# Mutating a minibinder against a DUF4411 family protein

The target is a DUF4411 family protein from Gammaproteobacteria. The site is mostly helical, with hydrophobic side chains flanked by charged and polar ones.

Target sequence: MDFSFDTSAFIEPAVRLYPRDLFEPHWVWVEKLINDGQIRCTELVRDELQASEDELYKWAMHQSELFVPIDEAIQTAVTDVIKHFPTLTDYHRDRSGADPWVIALSLANGKCPVVTYEKMGKNSAPRIPNACVYFGIECFTWVDVFRATKFS

Starting 66-residue minibinder: MSPRKRARILHFIAKVNLHKRKKAASIGDEDLYLTHKVKIMYFERKLRRARMAAAGLVEEDPDNDD

Computed backbone of the complex, before any changes:
């Protein structure tokens, strides 16, 4: 596993950045990376997609290797995340609360880059990039993924 | 296992962890408190999913532990 995707890493490309009719080769490349085991995400991202994006959720469910079950290593990593960033478990965020689990998946897998379109939050309201800086995890966009995997 | 039976089991496990978290707080053990907080988060999510499946609102999660 080389990349931990958050929910925005599926939604922003689908809705705005990489419309499929113009960027089909890029989506095919992402599907290849998922099939190769390089792109993974926590099952809480599945919950968030199911709640918000019907067509994207259907696409994601066809990617049989995309969602990682929560194991003891991931649960241990989540304790470290919420110890330092307790507001990432804030009930007001959404029904699933995927953020701490996205970071925990990276921590449990050699601090692989987190792929996100979230921006840095204020110190009083930290977001995924704030936690990534703290833990020494790189934040990538799709462009960074394509460069790292030599998209052609 | 049925989603209704799964929900009852998950509810019990979440309750056990709530008790253990309260006990950890009473002795000031922060690491144990956080361990049980994460277990509660994990099992409460599974419980919500099981209850939704029992109500016919979603299909059962493909990674349910039998």
């Amino acid at each position: 596993m080389d990349f931990s995707f958050d929910t925005s890493a599926f939604i922003e490309p689908a809705v705005r950045l990489y419309p499929r009719d113009l960027f089909e080769p890029h989506w095919v490349w992402v599907e290849k990376l998922i099939n190769d085991g390089q792109i993974r995400c926590t099952e809480l991202v599945r919950d968030e997609l199911q709640a918000s994006e019907d067509e994207l959720y259907k696409w994601a469910m066809h990617q049989s290797e995309l969602f990682v079950p929560i194991d003891e290593a991931i649960q241990t990593a989540v304790t470290d995340v919420i110890k330092h960033f307790p507001t990432l478990t804030d009930y007001h965020r959404d029904r699933s609360g995927a953020d701490p689990w996205v970071i925990a998946l990276s921590l449990a897998n050699g601090k692989c880059p987190v792929v996100t379109y979230e921006k840095m939050g204020k110190n009083s309201a930290p977001r995924i990039p704030n936690a990534c800086v703290y833990f020494g995890i790189e934040c990538f966009t799709w462009v960074d993924v394509f460069r790292a995997t030599k998209f052609s | 296992m049925s989603p209704r039976k799964r929900a009852r089991i998950l509810h019990f496990i979440a309750k056990v962890n709530l008790h253990k978290r309260k006990k950890a707080a009473s002795i000031g053990d922060e690491d144990l408190y956080l361990t049980h907080k994460v277990k509660i988060m994990y099992f409460e999510r599974k419980l919500r999913r099981a209850r939704m499946a029992a109500a016919g609102l979603v299909e059962e999660d493909p990674d349910n532990d039998d």

All structures and effects on binding described here are computed, with none measured experimentally.

The binder docks through its second helix. Its Leu34, Lys37, Val38, Met41 and Tyr42 cover a target patch that includes Ile70, Val78, Ile82 and Trp101, while the helix's far end and the following loop meet target Glu43, Arg46, Asp47 and Gln50. Each variant is made from the best binder so far, the parent.

## Glu30Leu/Met41Gln/Tyr42Leu

In the parent, Glu30 grazes target Lys83, Met41 rests on target Thr89 and Trp101, and Tyr42 lies against target Ile70. The mutations are predicted to destabilize the complex greatly. No reliable pose emerges, possibly because glutamine puts a polar amide beside the tryptophan and leucine covers less surface than tyrosine.

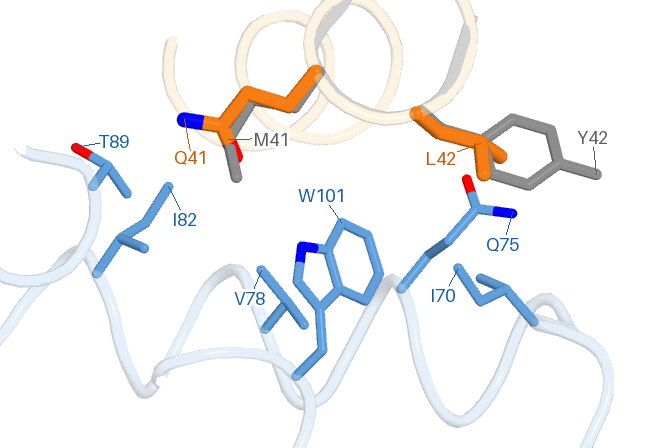
Met41Gln and Tyr42Leu on the parent's pose, with old side chains gray, new ones orange, and target residues including Ile70, Thr89 and Trp101 blue. Dashes in these pictures mark polar contacts in a single prediction; the discussion ignores those that don't recur across predictions.

## Arg49Leu/Asp61Arg/Asp63Gly

Binder Arg49 hydrogen-bonds to target Gln50. In the binder's loop, Asp61 brushes target Arg46 and Asp63 forms a salt bridge with it. Strong destabilization is predicted, and the docking becomes uncertain. The loop trades two negative charges for a positive one, which may repel that arginine.

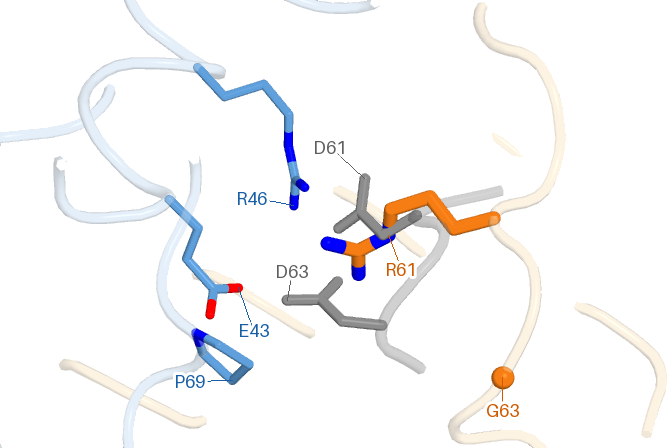
Asp61Arg and Asp63Gly on the parent's pose, near target Glu43, Arg46 and Pro69.

## Arg49Phe/Pro62Tyr

Aromatic rings replace binder Arg49, the partner of target Gln50, and binder Pro62, which sits against target Arg46. The pair is predicted to destabilize the complex severely. With no dependable pose, a lost hydrogen bond and a crowded loop are only possible explanations.

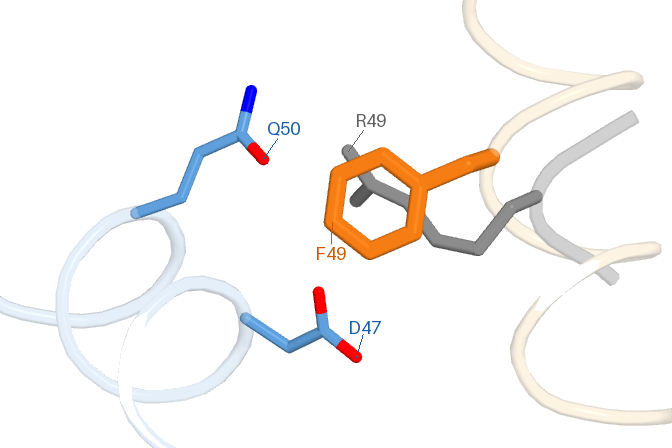
Arg49Phe beside target Asp47 and Gln50.

## Leu34Phe/Arg48Met/Asp63Trp

The parent's Leu34 contacts target Ile82 and Lys83, its Arg48 has no regular partner, and its Asp63 pairs with target Arg46. The modelled complex is far less stable, and its geometry is unresolved. Either large ring could be hard to accommodate.

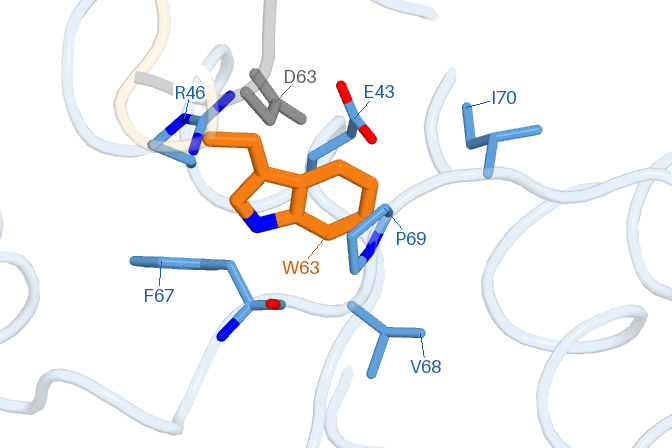
Asp63Trp on the parent's pose, near target Glu43, Arg46 and Pro69.

## Leu34Lys/Lys37Leu

Binder Leu34 and Lys37 both lean on target Ile82, with the leucine also reaching target Lys83. Swapping them is predicted to destabilize the complex sharply, leaving no clear binding mode. Composition is unchanged, so placement evidently matters: a lysine at 34 would bring positive charge close to the target's lysine.

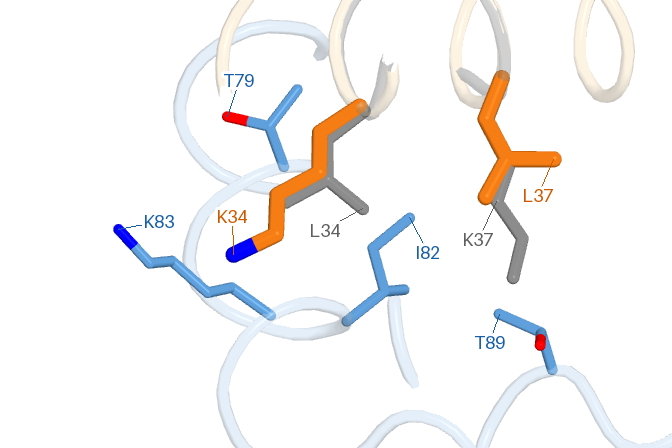
Leu34Lys and Lys37Leu on the parent's pose, around target Ile82 and Lys83.

## Ala24Tyr/Thr35Ile/Ile40Val

Binder Thr35 skims target Thr79, while binder Ala24 and Ile40 make no lasting contact. The prediction is a large destabilization, without a trustworthy pose. The parent's contacts do not explain it.

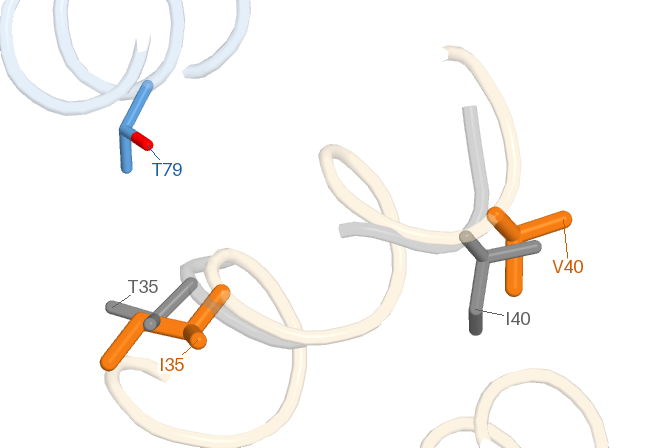
Thr35Ile and Ile40Val with target Thr79.

## Arg45Phe/Asp63Ser

Binder Arg45 lies on target Glu43 and Leu44 and forms salt bridges with Glu43 and Asp47, close to the like-charged target Arg46. Binder Asp63 pairs with that arginine but sits near target Glu43. These mutations are predicted to stabilize the complex, and the variant becomes the parent.

The new Phe45 nestles against target Glu43, Leu44, Asp47 and Ile70. In the binder's loop, Ser63 and Pro62 disengage, and Asp61 takes over the bridge to target Arg46. Some like charges draw closer, including binder Arg49 and target Arg46. Nonpolar packing plausibly suits this mixed-charge spot better than an arginine does, though neither mutation is tested alone.

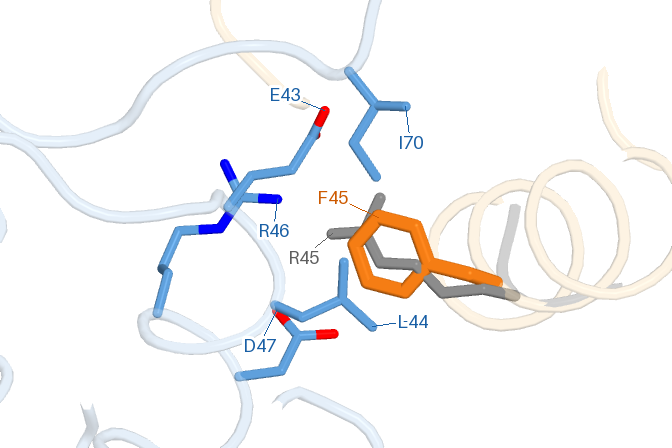
Arg45Phe among target Glu43, Leu44, Arg46, Asp47 and Ile70.

## Leu32Ala/Lys39Arg/Ser63Arg

Binder Lys39 makes a salt bridge to target Glu72 and a hydrogen bond to target Gln75; the other two positions have no consistent partner. Together the changes are predicted to destabilize the complex markedly. Binder Arg39 holds neither contact, Ala32 stays off the interface, and Arg63 settles on target Pro69. Either the lost polar contacts or the altered loop could be responsible.

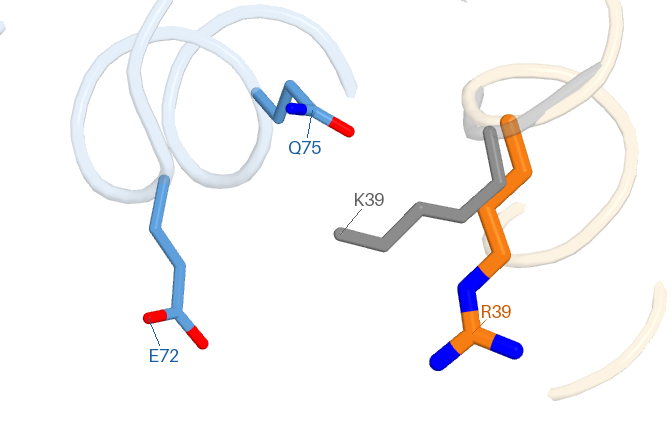
Lys39Arg with target Glu72 and Gln75.

## Lys39Thr/Tyr42Asp/Arg49Tyr

In this parent, Lys39 engages target Glu72 and Gln75, Tyr42 covers target Ile70 and Gln75, and Arg49 bonds with target Asp47 and Gln50. A much less stable complex is predicted, with no settled orientation. Removing two salt bridges while placing a carboxylate against isoleucine is a likely cause.

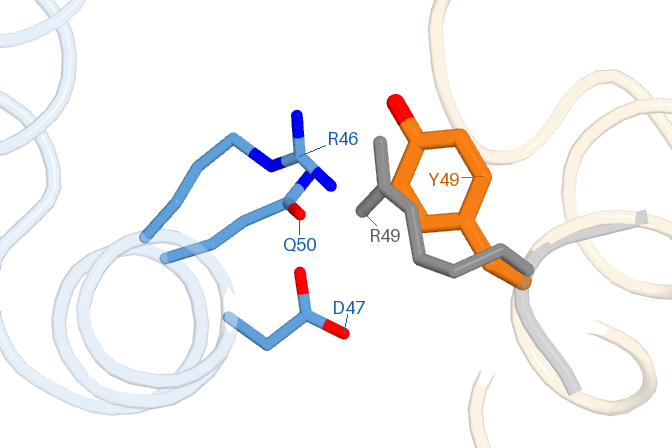
Arg49Tyr on the parent's pose, near target Arg46, Asp47 and Gln50.

## Lys37Thr/Val38Tyr/Met41Trp

Binder Val38 sits among target Gln75, Val78, Thr79 and Ile82. Binder Lys37 and Met41 share that isoleucine, and the methionine extends to target Thr89 and Trp101. The variant is predicted to destabilize the complex heavily. It cannot be placed reliably, perhaps because two bulky rings overfill a closely fitted patch.

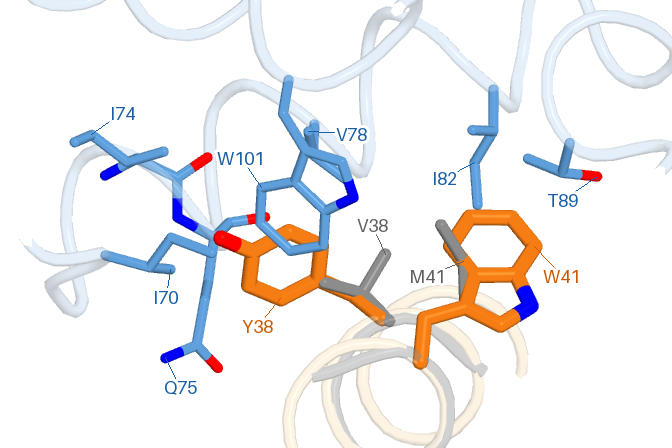
Met41Trp and Val38Tyr on the parent's pose, facing target Val78, Ile82, Thr89 and Trp101.

## Val38Leu/Lys39Val/Val58Leu

This variant lengthens the enclosed binder Val38, removes the lysine paired with target Glu72, and alters binder Val58 at the fringe of target Gln50. Computed stability falls steeply, and the pose is undefined. Leucine may not fit the valine's niche, and valine at 39 cannot make the lysine's polar contacts.

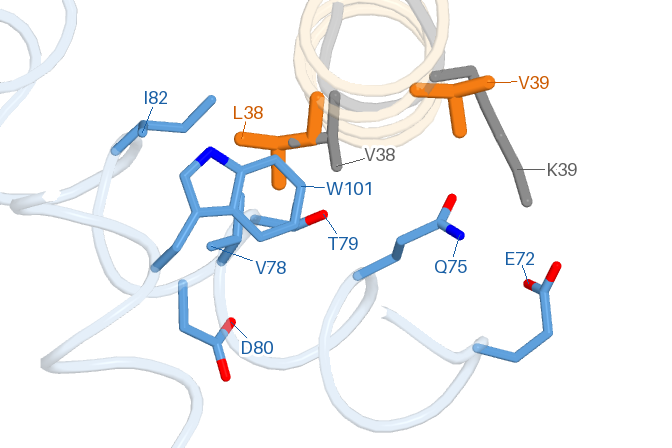
Val38Leu and Lys39Val on the parent's pose, near target Glu72, Gln75, Val78 and Ile82.

## Lys46Asn/Arg49Glu/Val58Thr

Binder Lys46 and Arg49 form salt bridges with target Glu43 and Asp47 respectively, and binder Val58 lightly touches target Gln50. The set is predicted to destabilize the complex greatly. No firm docking results; probably both bridges are lost and the glutamate is repelled by the aspartate.

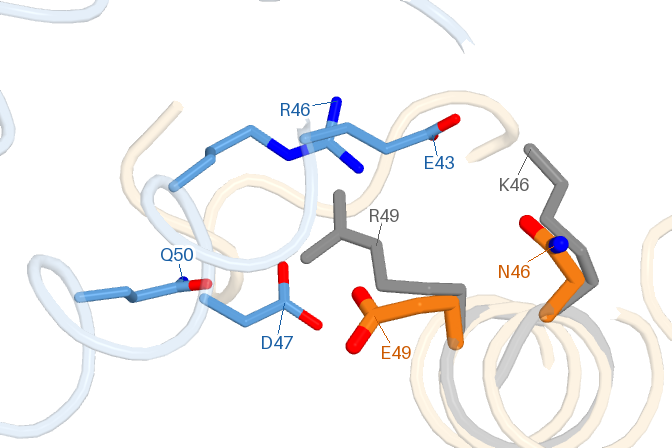
Lys46Asn and Arg49Glu on the parent's pose, opposite target Glu43, Arg46, Asp47 and Gln50.

## Lys39Ser/Arg49Ser/Asp61Gln

These three binder residues pair with target Glu72, Asp47 and Arg46, in that order. Neutralizing them is predicted to be strongly destabilizing, and the binder's position becomes unclear. Uncharged polar groups, especially short serines, seem unable to replace the salt bridges.

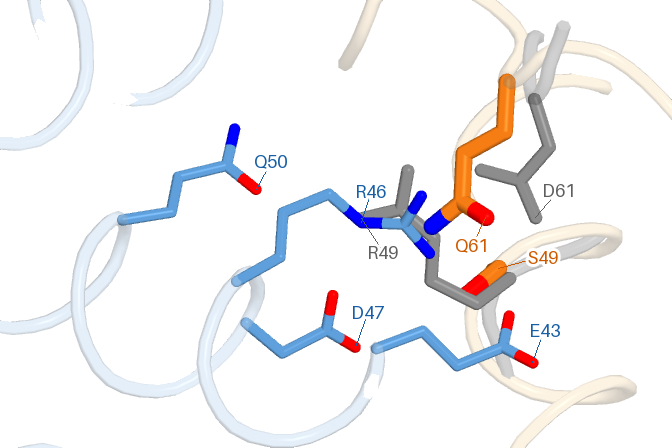
Asp61Gln and Arg49Ser on the parent's pose, with target Glu43, Arg46, Asp47 and Gln50.

## Arg4His/Lys22Leu/Lys39Arg

Arg4 and Lys22, on the binder's first helix, have no persistent target contact, while its Lys39 holds target Glu72 and Gln75. The combination is predicted to stabilize the complex, and all three mutations are carried forward.

Binder Arg39 keeps the hydrogen bond but loses the salt bridge, and His4 and Leu22 stay off the interface, so the contacts leave the gain unexplained. Lys39Arg has now appeared with opposite outcomes, which suggests that its companions matter.

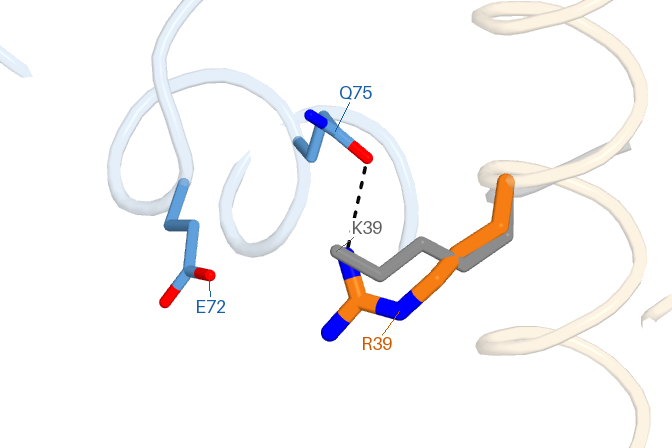
Lys39Arg alongside target Glu72 and Gln75.

## Lys37Arg/Val38Ile/Arg39Gln

Binder Lys37 and Val38 both meet target Ile82, and binder Arg39 hydrogen-bonds to target Gln75. The predicted complex is greatly destabilized and lacks a convincing pose. Every larger residue tried at 38 has accompanied a loss, hinting at tight space, although always with other mutations present.

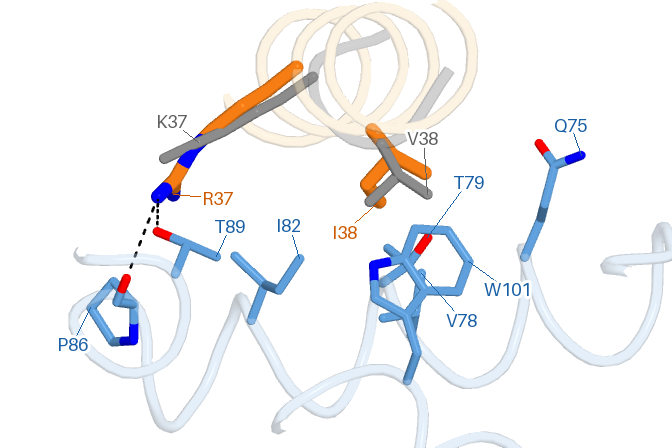
Val38Ile and Lys37Arg near target Gln75, Val78, Thr79 and Ile82.

## Met52Lys/Ala55Leu/Pro62Asp

Binder Met52 just reaches target Gln50, and binder Ala55 and Pro62 are unengaged. Predicted stability is essentially unchanged, so the parent stays. The new lysine only grazes target Asp47 and Gln50. Binder Phe45 and Arg49 gain packing against that aspartate, and the binder's Leu57 backbone hydrogen-bonds to the glutamine, apparently without net benefit.

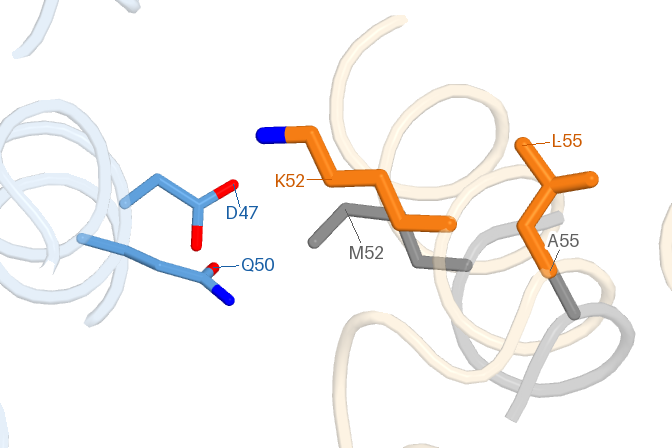
Met52Lys and Ala55Leu with target Asp47 and Gln50.

## Leu32Ala/Lys46Arg/Asp65Leu

None of these binder residues holds a steady contact in the current parent, where Lys46 no longer pairs with target Glu43. The mutations are predicted to stabilize the complex and are kept.

Binder Arg46 restores that salt bridge, despite lying near the target's own Arg46. Binder Leu65 brushes target Glu43 and Pro69, and binder Ala32 remains uninvolved. Arginine's reach and the removal of a negative charge near the glutamate may both help. Since Leu32Ala and Lys39Arg are now both tolerated, Ser63Arg becomes the likeliest cause of their earlier joint loss, though the background differs.

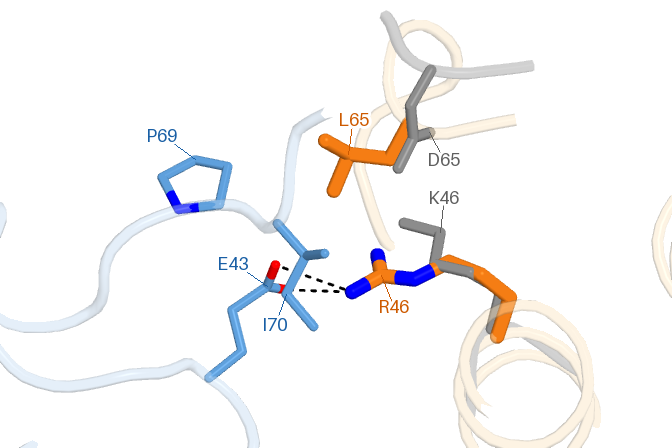
Lys46Arg and Asp65Leu near target Glu43, Pro69 and Ile70.

## The resulting design and the target's preferences

The best design is Arg4His/Lys22Leu/Leu32Ala/Lys39Arg/Arg45Phe/Lys46Arg/Asp63Ser/Asp65Leu. Its complex is predicted to be far more stable than the starting one, with a confidently modelled interface.

Final sequence: MSPHKRARILHFIAKVNLHKRLKAASIGDEDAYLTHKVRIMYFEFRLRRARMAAAGLVEEDPSNLD

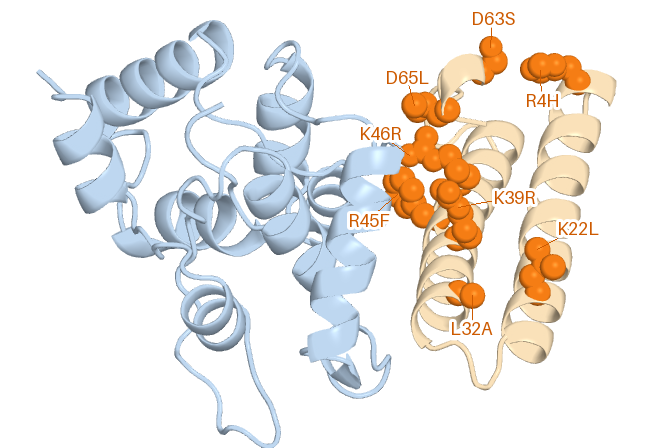
The final complex, with the target pale blue, the binder pale orange and the mutated side chains as orange spheres.

The predictions favor a helix with a closely fitted nonpolar face. Binder Leu34 and the stalk of Lys37 cover target Ile82, a small Val38 fits beside target Val78, and Met41 reaches target Thr89 and Trp101. Aromatic rings at binder positions 42 and 45 share target Ile70, the latter also covering target Leu44.

Around this face they favor complementary polar groups: binder Glu30 and Asp31 for target Lys83, a long hydrogen-bond donor at 39 for target Gln75, and arginines at 46 and 49 for target Glu43 and Asp47.

Because the mutations come in groups, single-position lessons remain inferences. The predictions argue against extra bulk at binder positions 34, 38 and 41, new polar or charged groups at 34, 41 and 42, arginine at loop positions 61 or 63, and giving up Arg49.